Biochemist: The target is the deazaflavin-dependent nitroreductase from Nocardia.

Target sequence: MLGGMPWLAGIVSATTRFANRRGVYAGRRATKVHVALYRRSGGRIGGRMPGRRRARILLLDHLGAKSGIVRTSPLLYVDVGAAVAIAASKAGQPHHPAWYHNLLAHPDTTIRIGTEVRPVRARVATVAEYPALRREFVTMTPDYEFYRRQAGERRIPLVVLDPR

Starting minibinder sequence: MDIDVDDIDLELLKKLNEDFDELFKEAFKNGGKINKEKLKKIADKYADHPKLFSFGLNYNLHVAKIF

A model of the two together, with the target as the first chain:
Amino acid sequence: MLGGMPWLAGIVSATTRFANRRGVYAGRRATKVHVALYRRSGGRIGGRMPGRRRARILLLDHLGAKSGIVRTSPLLYVDVGAAVAIAASKAGQPHHPAWYHNLLAHPDTTIRIGTEVRPVRARVATVAEYPALRREFVTMTPDYEFYRRQAGERRIPLVVLDPR
Amino acid sequence: MDIDVDDIDLELLKKLNEDFDELFKEAFKNGGKINKEKLKKIADKYADHPKLFSFGLNYNLHVAKIF
């Protein structure tokens, strides 16, 4: 028992199972916590994937296509000249994340990188752009290939966020 | 999570996250397997802040799982 903290022993056990398989955690509360810490810290907390210092995270605002509610999602990104690119993958799951559909419906939005807020317009990467962007994601995190195989490689759209 | 984000000591959490960064870095090299001895060493280092340790571990696990 870890010093009279029984909950810590449970977390250690859960950590071990997490390490051996792809975990799914889909909670608006956890996302809200990540966004809040990112904003309060200027991206010093939540701006990079734990254990993967090259994997950088931005905050994407997206307007719910049905609800009309603006939501904020933390996402891995790569630089593309003056633009950035994000991948419509949810931990390698076969379905597109909700933000992808929201961006198709409302492509003008904003992103935050660190303390910088940028107005952007979303577009799906062209067939010509896709191979180079995919290579950037693989370079950023080799785990990207693992998640892509689980989702089927042809089903992960890449979205370019052009400055506007 | 039962900690108020507004009450979190950001500088201490940043330091804790540096320790978790090393733990997760090793885990990714070892098939996603967390080194339990290193995790216990981190827990001991932050023994005076048990709620922050629990929050930080859970937070980093969730960030790693989302991507």
């Amino acid at each position: 028992m870890l010093g009279g903290m029984p909950w810590l022993a449970g977390i250690v056990s859960a950590t071990t199972r997490f390490a051996n398989r792809r975990g799914v955690y889909a909670g608006r509360r956890a996302t809200k916590v990540h966004v809040a810490l990112y904003r309060r810290s200027g991206g010093r907390i939540g701006g990079r994937m734990p254990g993967r210092r090259r994997a950088r995270i931005l905050l994407l605002d997206h307007l719910g296509a049905k609800s009309g509610i603006v939501r904020t999602s933390p996402l891995l990104y790569v630089d593309v000249g003056a633009a950035v690119a994000i991948a419509a993958s949810k931990a390698g799951q076969p379905h597109h994340p909700a933000w992808y559909h929201n961006l198709l419906a409302h492509p003008d939005t904003t992103i935050r990188i660190g303390t910088e807020v940028r107005p952007v317009r979303a577009r799906v990467a062209t067939v010509a752009e896709y191979p180079a962007l995919r290579r950037e994601f693989v370079t950023m995190t080799p785990d990207y290939e693992f998640y892509r195989r689980q989702a089927g490689e042809r089903r992960i759209p890449l979205v370019v966020l052009d400055p506007r | 999570m039962d900690i108020d984000v507004d009450d979190i000591d950001l500088e201490l959490l940043k330091k804790l996250n540096e320790d978790f960064d090393e733990l997760f870095k090793e885990a990714f090299k070892n098939g996603g397997k967390i080194n339990k001895e290193k995790l216990k060493k981190i827990a001991d280092k932050y023994a005076d802040h048990p709620k922050l340790f629990s929050f930080g571990l859970n937070y980093n696990l969730h960030v790693a799982k989302i991507f």

Structural biologist: Every structure and binding change here is a computed prediction, not a measurement.

Biochemist: The first round puts isoleucine in place of Ser54, which grazes target Trp7 from the binder's helix 3. Does the binder hold on any differently?

Structural biologist: Not really; the predicted hold is about the same, so the starting design remains the baseline. Isoleucine finds no steady partner, so its added hydrophobic surface probably goes unused.

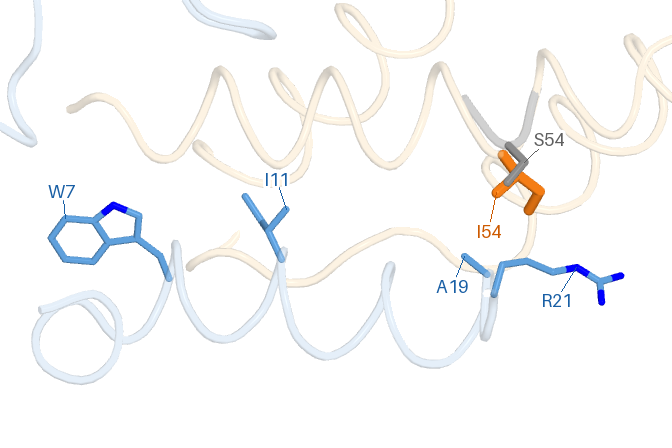
Isoleucine in place of Ser54, with the old side chain gray, the new one orange, and target Trp7, Ile11, Ala19 and Arg21 blue. Throughout, dashed lines are the polar contacts of just the one model drawn; the text follows the consensus of the predictions, so the two can differ.

Biochemist: Is tyrosine in place of Asp6 favourable? That binder loop residue just brushes target Arg40.

Structural biologist: It is predicted to be neutral, and is left behind. Tyrosine rests against Arg40, and the binder shifts, bringing its Asn58 against target Val24 and Tyr25. Extra contacts need not mean a better design.

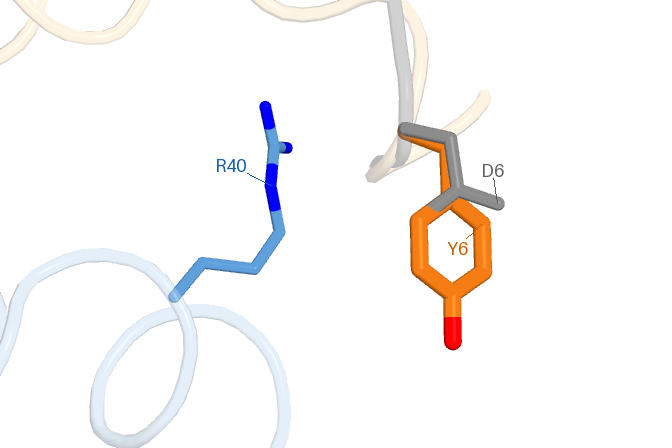
Tyrosine in place of Asp6, with target Arg40.

Biochemist: Binder Asn17, in helix 1, lightly contacts target Ile45. Can I order arginine in its place without losing binding?

Structural biologist: No, binding is expected to drop. In a shifted pose, arginine meets Ile45 and hydrogen-bonds to the backbone of target Arg44, but also sits near target Arg53. Repulsion between the positive charges probably outweighs those gains.

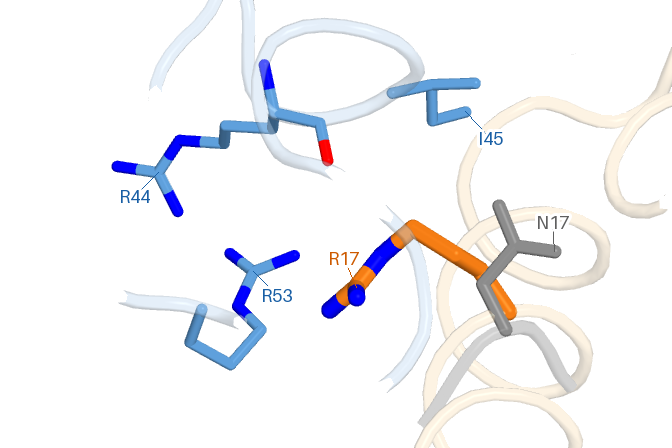
Arginine in place of Asn17, with target Arg44, Ile45 and Arg53.

Biochemist: Binder Asp21, also in helix 1, hydrogen-bonds to the backbone of target Gly51. Does serine in its place change the hold?

Structural biologist: Yes, the modelled hold weakens. Serine keeps that hydrogen bond, so the contacts don't explain the loss. Aspartate's negative charge may suit a target loop that carries Arg52 and Arg53.

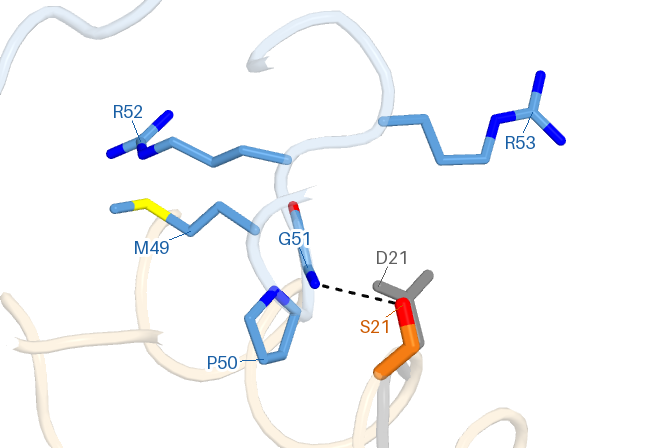
Serine in place of Asp21, with the target loop from Met49 to Arg53.

Biochemist: Binder Asn60 lies against target Pro50 from helix 3. Is histidine in its place a favourable mutation?

Structural biologist: No, it is predicted to be strongly unfavourable. Histidine still meets Pro50, but the binder moves. Its Tyr59 leaves target Leu37, although contacts form elsewhere, including binder His62 with target Thr31. The ring may be too bulky for this spot.

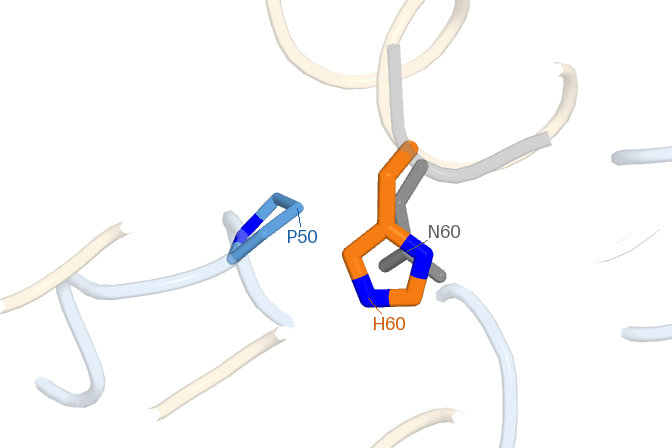
Histidine in place of Asn60, with target Pro50.

Biochemist: Back to the binder residue bonded to target Gly51: can I order glutamine in place of Asp21 and keep binding?

Structural biologist: No, predicted binding falls sharply. Glutamine keeps the bond and lies against target Pro50, Gly51 and Arg53, while a shift brings binder helix 1 onto target Ile11. Serine and glutamine both remove the negative charge, which suggests that it matters. Glutamine's length may add to the cost.

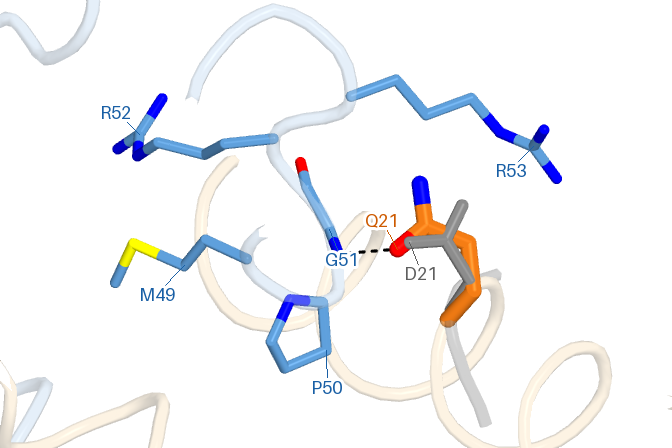
Glutamine in place of Asp21, with target Met49 through Arg53.

Biochemist: Binder Val63, in helix 3, nestles against target His34 and Pro50. With glycine in its place, is the grip any different?

Structural biologist: Yes, the computed grip loosens. Glycine only skims target Met49 and Pro50, and the pose changes. Losing the side chain probably leaves a gap, and glycine also tends to destabilize helices.

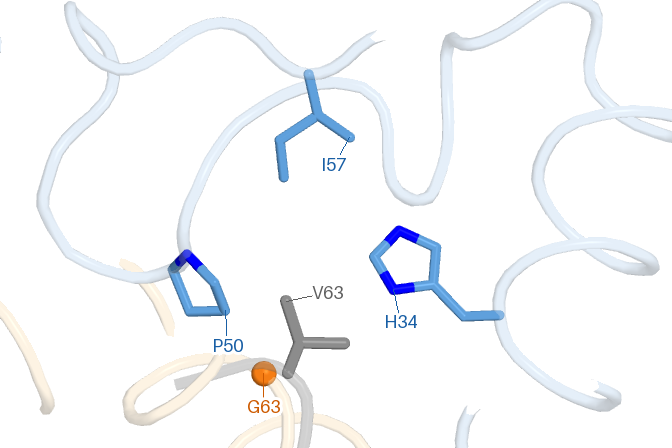
Glycine in place of Val63, with target His34, Pro50 and Ile57.

Biochemist: Binder Lys14, in helix 1, rests on target Arg44 and Ile45. Would glutamate in its place be favourable?

Structural biologist: Yes, the prediction is favourable, and Glu14 joins the baseline. It keeps both contacts and forms a salt bridge with Arg44. The gain may come from removing a positive charge beside that arginine; this round cannot tell whether the bridge adds anything.

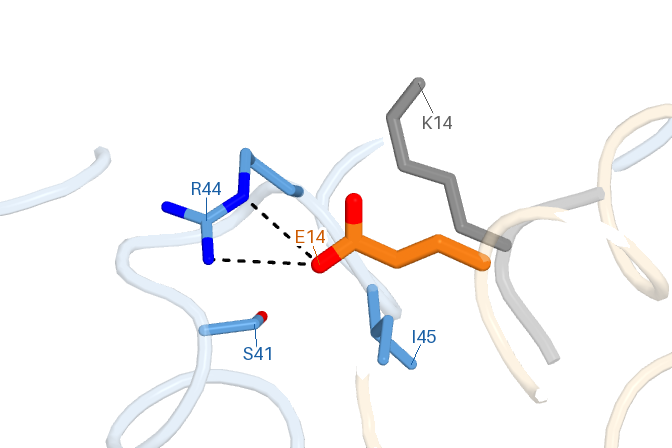
Glutamate in place of Lys14, with target Ser41, Arg44 and Ile45.

Biochemist: Its helix neighbour Leu13 contacts target Leu37 and Ile45. Can I safely order tryptophan in place of Leu13?

Structural biologist: No, binding is expected to fall far below the new baseline. Tryptophan touches the same residues, so the contacts offer no clear cause. Its large, rigid ring may fit them less well than leucine does.

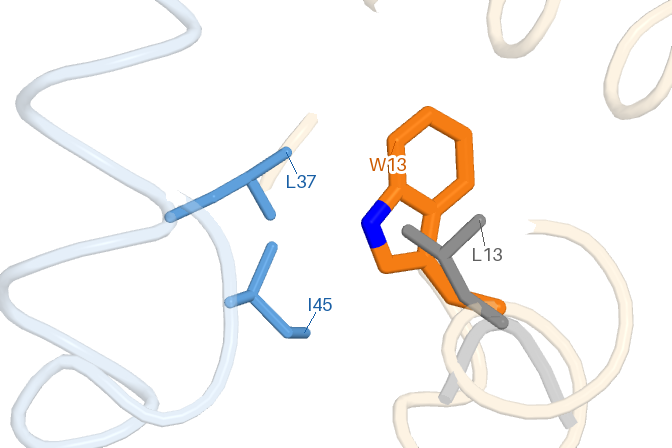
Tryptophan in place of Leu13, with target Leu37 and Ile45.

Biochemist: Ala47, in a binder loop, has no consistent contact with the target. Does methionine in its place alter the hold?

Structural biologist: Not appreciably in the prediction, so the baseline stands. Methionine just reaches target Met5, and the binder resettles, with its Ala43 on target Leu8 and its Phe53 on target Trp7. The position seems too peripheral to matter much.

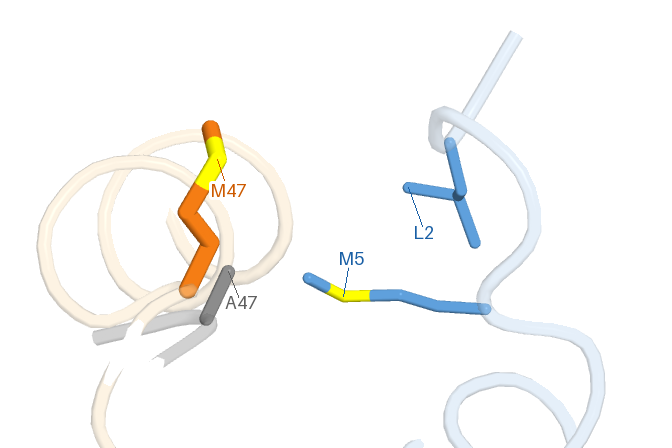
Methionine in place of Ala47, with target Leu2 and Met5.

Biochemist: Returning to binder helix 3 where it meets target Pro50, is tyrosine in place of Asn60 favourable?

Structural biologist: No, predicted binding is much worse. That is despite tyrosine keeping the Pro50 contact and hydrogen-bonding to the backbone of target Gly51. Both rings tried here fare badly, which suggests the site needs a compact side chain.

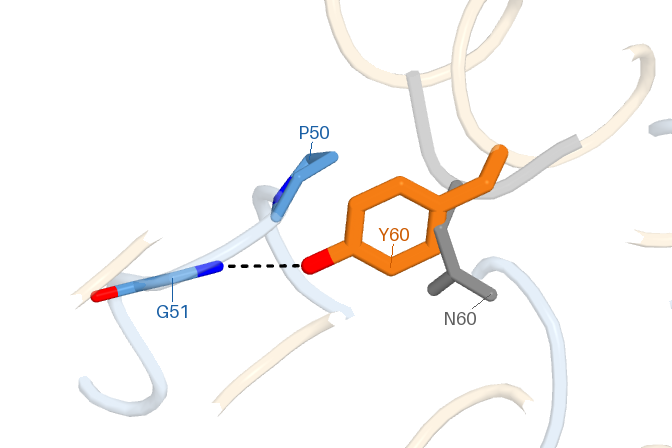
Tyrosine in place of Asn60, with target Pro50 and Gly51.

Biochemist: Binder Leu61, in helix 3, leans on target Thr15. Can I order proline in its place without worrying about binding?

Structural biologist: No, binding is predicted to decline. Proline still touches Thr15, but the pose shifts and binder Ile8 loses a backbone hydrogen bond to target Arg40. Proline lacks the amide hydrogen a helix relies on, so it probably distorts this one.

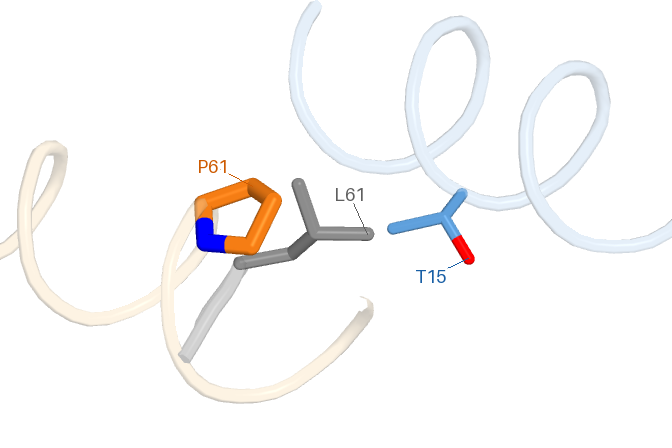
Proline in place of Leu61, with target Thr15.

Biochemist: Binder Tyr59, in helix 3, sits among target His34, Leu37 and Ile45 and hydrogen-bonds to the backbone of target Gly46. With phenylalanine in its place, does the binder hold on differently?

Structural biologist: Yes, it is predicted to hold on better, and Phe59 joins Glu14 in the baseline. The ring keeps its neighbours and rests against Gly46 without the bond. Binder Phe55 gains target Tyr25, and binder His62 hydrogen-bonds to His34, while binder Ile8, Leu13 and Leu61 each lose a contact. This largely nonpolar site may prefer a ring with no hydroxyl to bury.

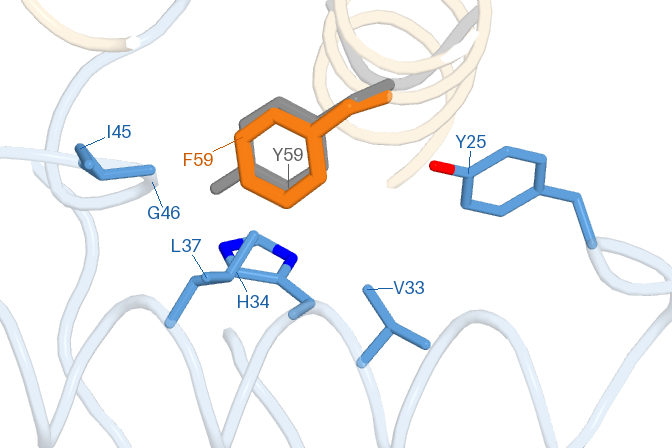
Phenylalanine in place of Tyr59, with target Tyr25, Val33, His34, Leu37, Ile45 and Gly46.

Biochemist: Binder Glu14 contacts target Ile45 and forms that salt bridge with target Arg44. Is leucine in its place favourable?

Structural biologist: It is computed to be neither favourable nor harmful, so Glu14 stays. Leucine touches both residues without a bridge, and binder Ile8 and Leu13 regain their lost contacts. The earlier gain may therefore owe more to removing lysine than to making the bridge, though the restored contacts could be compensating.

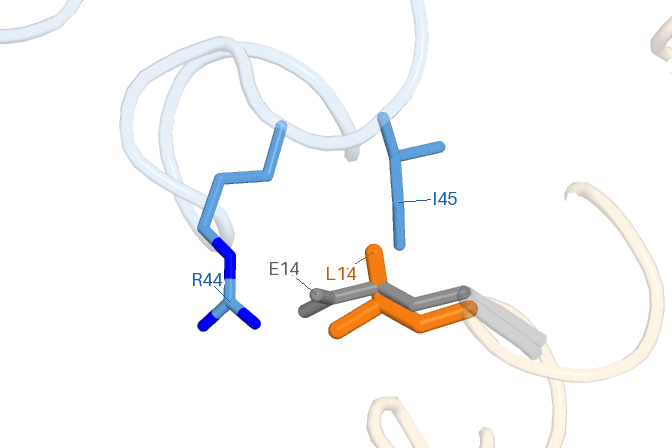
Leucine in place of Glu14, with target Arg44 and Ile45.

Biochemist: Binder Ile66, at the end of helix 3, lies against target His34 and Ile57. Can I order lysine in its place without losing binding?

Structural biologist: Yes, binding is expected to hold steady, though the baseline keeps isoleucine. Lysine only brushes target Thr31 and Pro74, and binder His62 loses its hydrogen bond. Binder Phe67 picks up target Ile57 and Pro74, which may offset the losses.

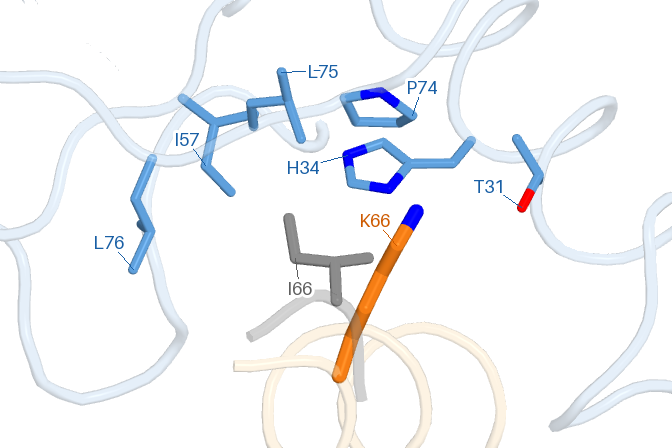
Lysine in place of Ile66, with target Thr31, His34, Ile57 and Pro74.

Biochemist: Binder Leu39, in helix 2, now rests on target Phe18. Does tyrosine in its place change the grip?

Structural biologist: Not really; the modelled grip is much as before, and leucine stays. Tyrosine makes only glancing contact with Phe18, while binder Asp2 gains a salt bridge with target Arg22. Close packing at this binder position may be dispensable.

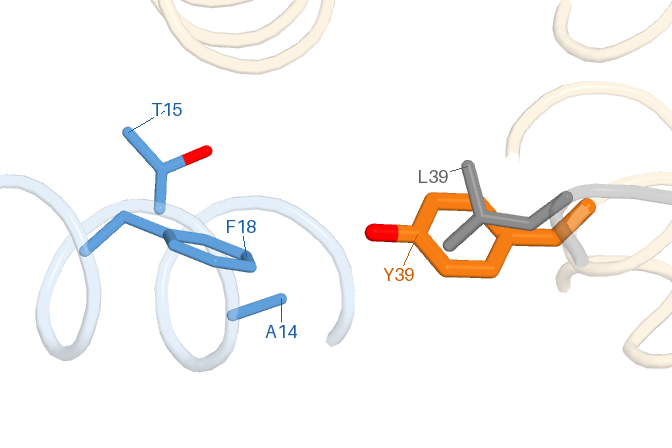
Tyrosine in place of Leu39, with target Ala14, Thr15 and Phe18.

Biochemist: Binder Lys25, in helix 1, touches target Gly51. Is serine in its place a favourable mutation?

Structural biologist: It is neutral in the prediction and isn't carried forward. Serine also reaches Gly51, so lysine's length and charge appear to contribute little.

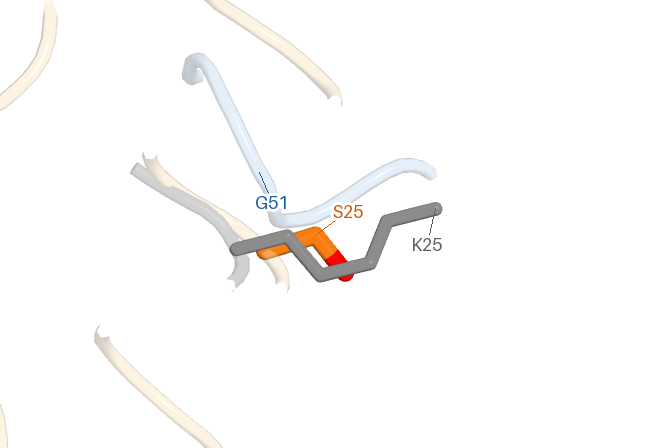
Serine in place of Lys25, with target Gly51.

Biochemist: Binder Lys65, in helix 3, grazes target Leu8 and Val12. Is arginine in its place safe to order?

Structural biologist: Yes, predicted binding stays level, and the baseline is unchanged. Arginine settles against Val12 and binder Leu61 regains target Thr15. One long, positive side chain seems as good as the other here.

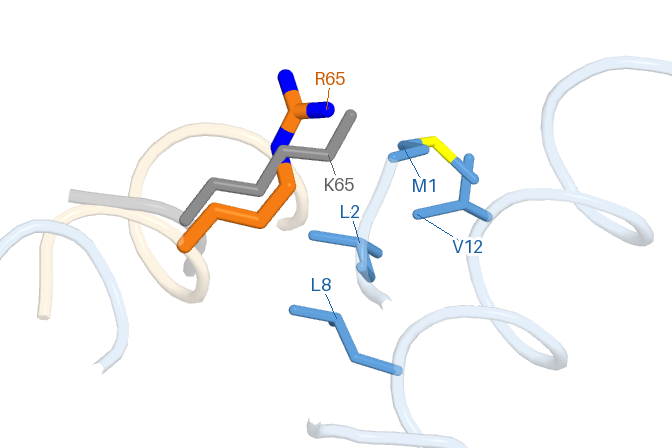
Arginine in place of Lys65, with target Met1, Leu2, Leu8 and Val12.

Biochemist: Which design comes out best overall?

Structural biologist: The one with glutamate in place of Lys14 and phenylalanine in place of Tyr59. It is predicted to bind far better than the start, with a confidently modelled interface.

Final sequence: MDIDVDDIDLELLEKLNEDFDELFKEAFKNGGKINKEKLKKIADKYADHPKLFSFGLNFNLHVAKIF

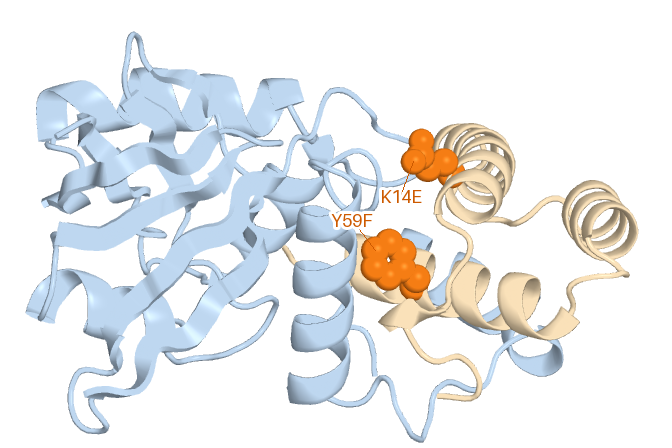
The whole final complex, with the target pale blue, the binder pale orange, and binder Glu14 and Phe59 as orange spheres.

Biochemist: So what does this target want from a binder?

Structural biologist: The predictions favour a hydrophobic core over target Val33, His34, Leu37 and Ile45, supplied by binder Val5, Leu10, Leu13, Phe55 and Phe59. Phenylalanine does better than tyrosine at position 59, and leucine much better than tryptophan at 13. Against target Pro50, they favour the binder's compact Asn60 and nonpolar Val63. Further hydrophobic contacts, including binder Phe24, Phe28 and Leu57, cover the target's first helix, though those three are untested.

Charge seems to matter along the target loop bearing Arg44, Arg52 and Arg53. There the predictions favour aspartate at binder position 21 and glutamate or leucine at 14. Binder positions 6, 25, 39, 47, 54, 65 and 66 each tolerate the one mutation tried, without a clear gain.

On these predictions, a binder should avoid positive charge at 14 and 17, loss of the acid at 21, bulky rings at 13 and 60, proline at 61 and glycine at 63.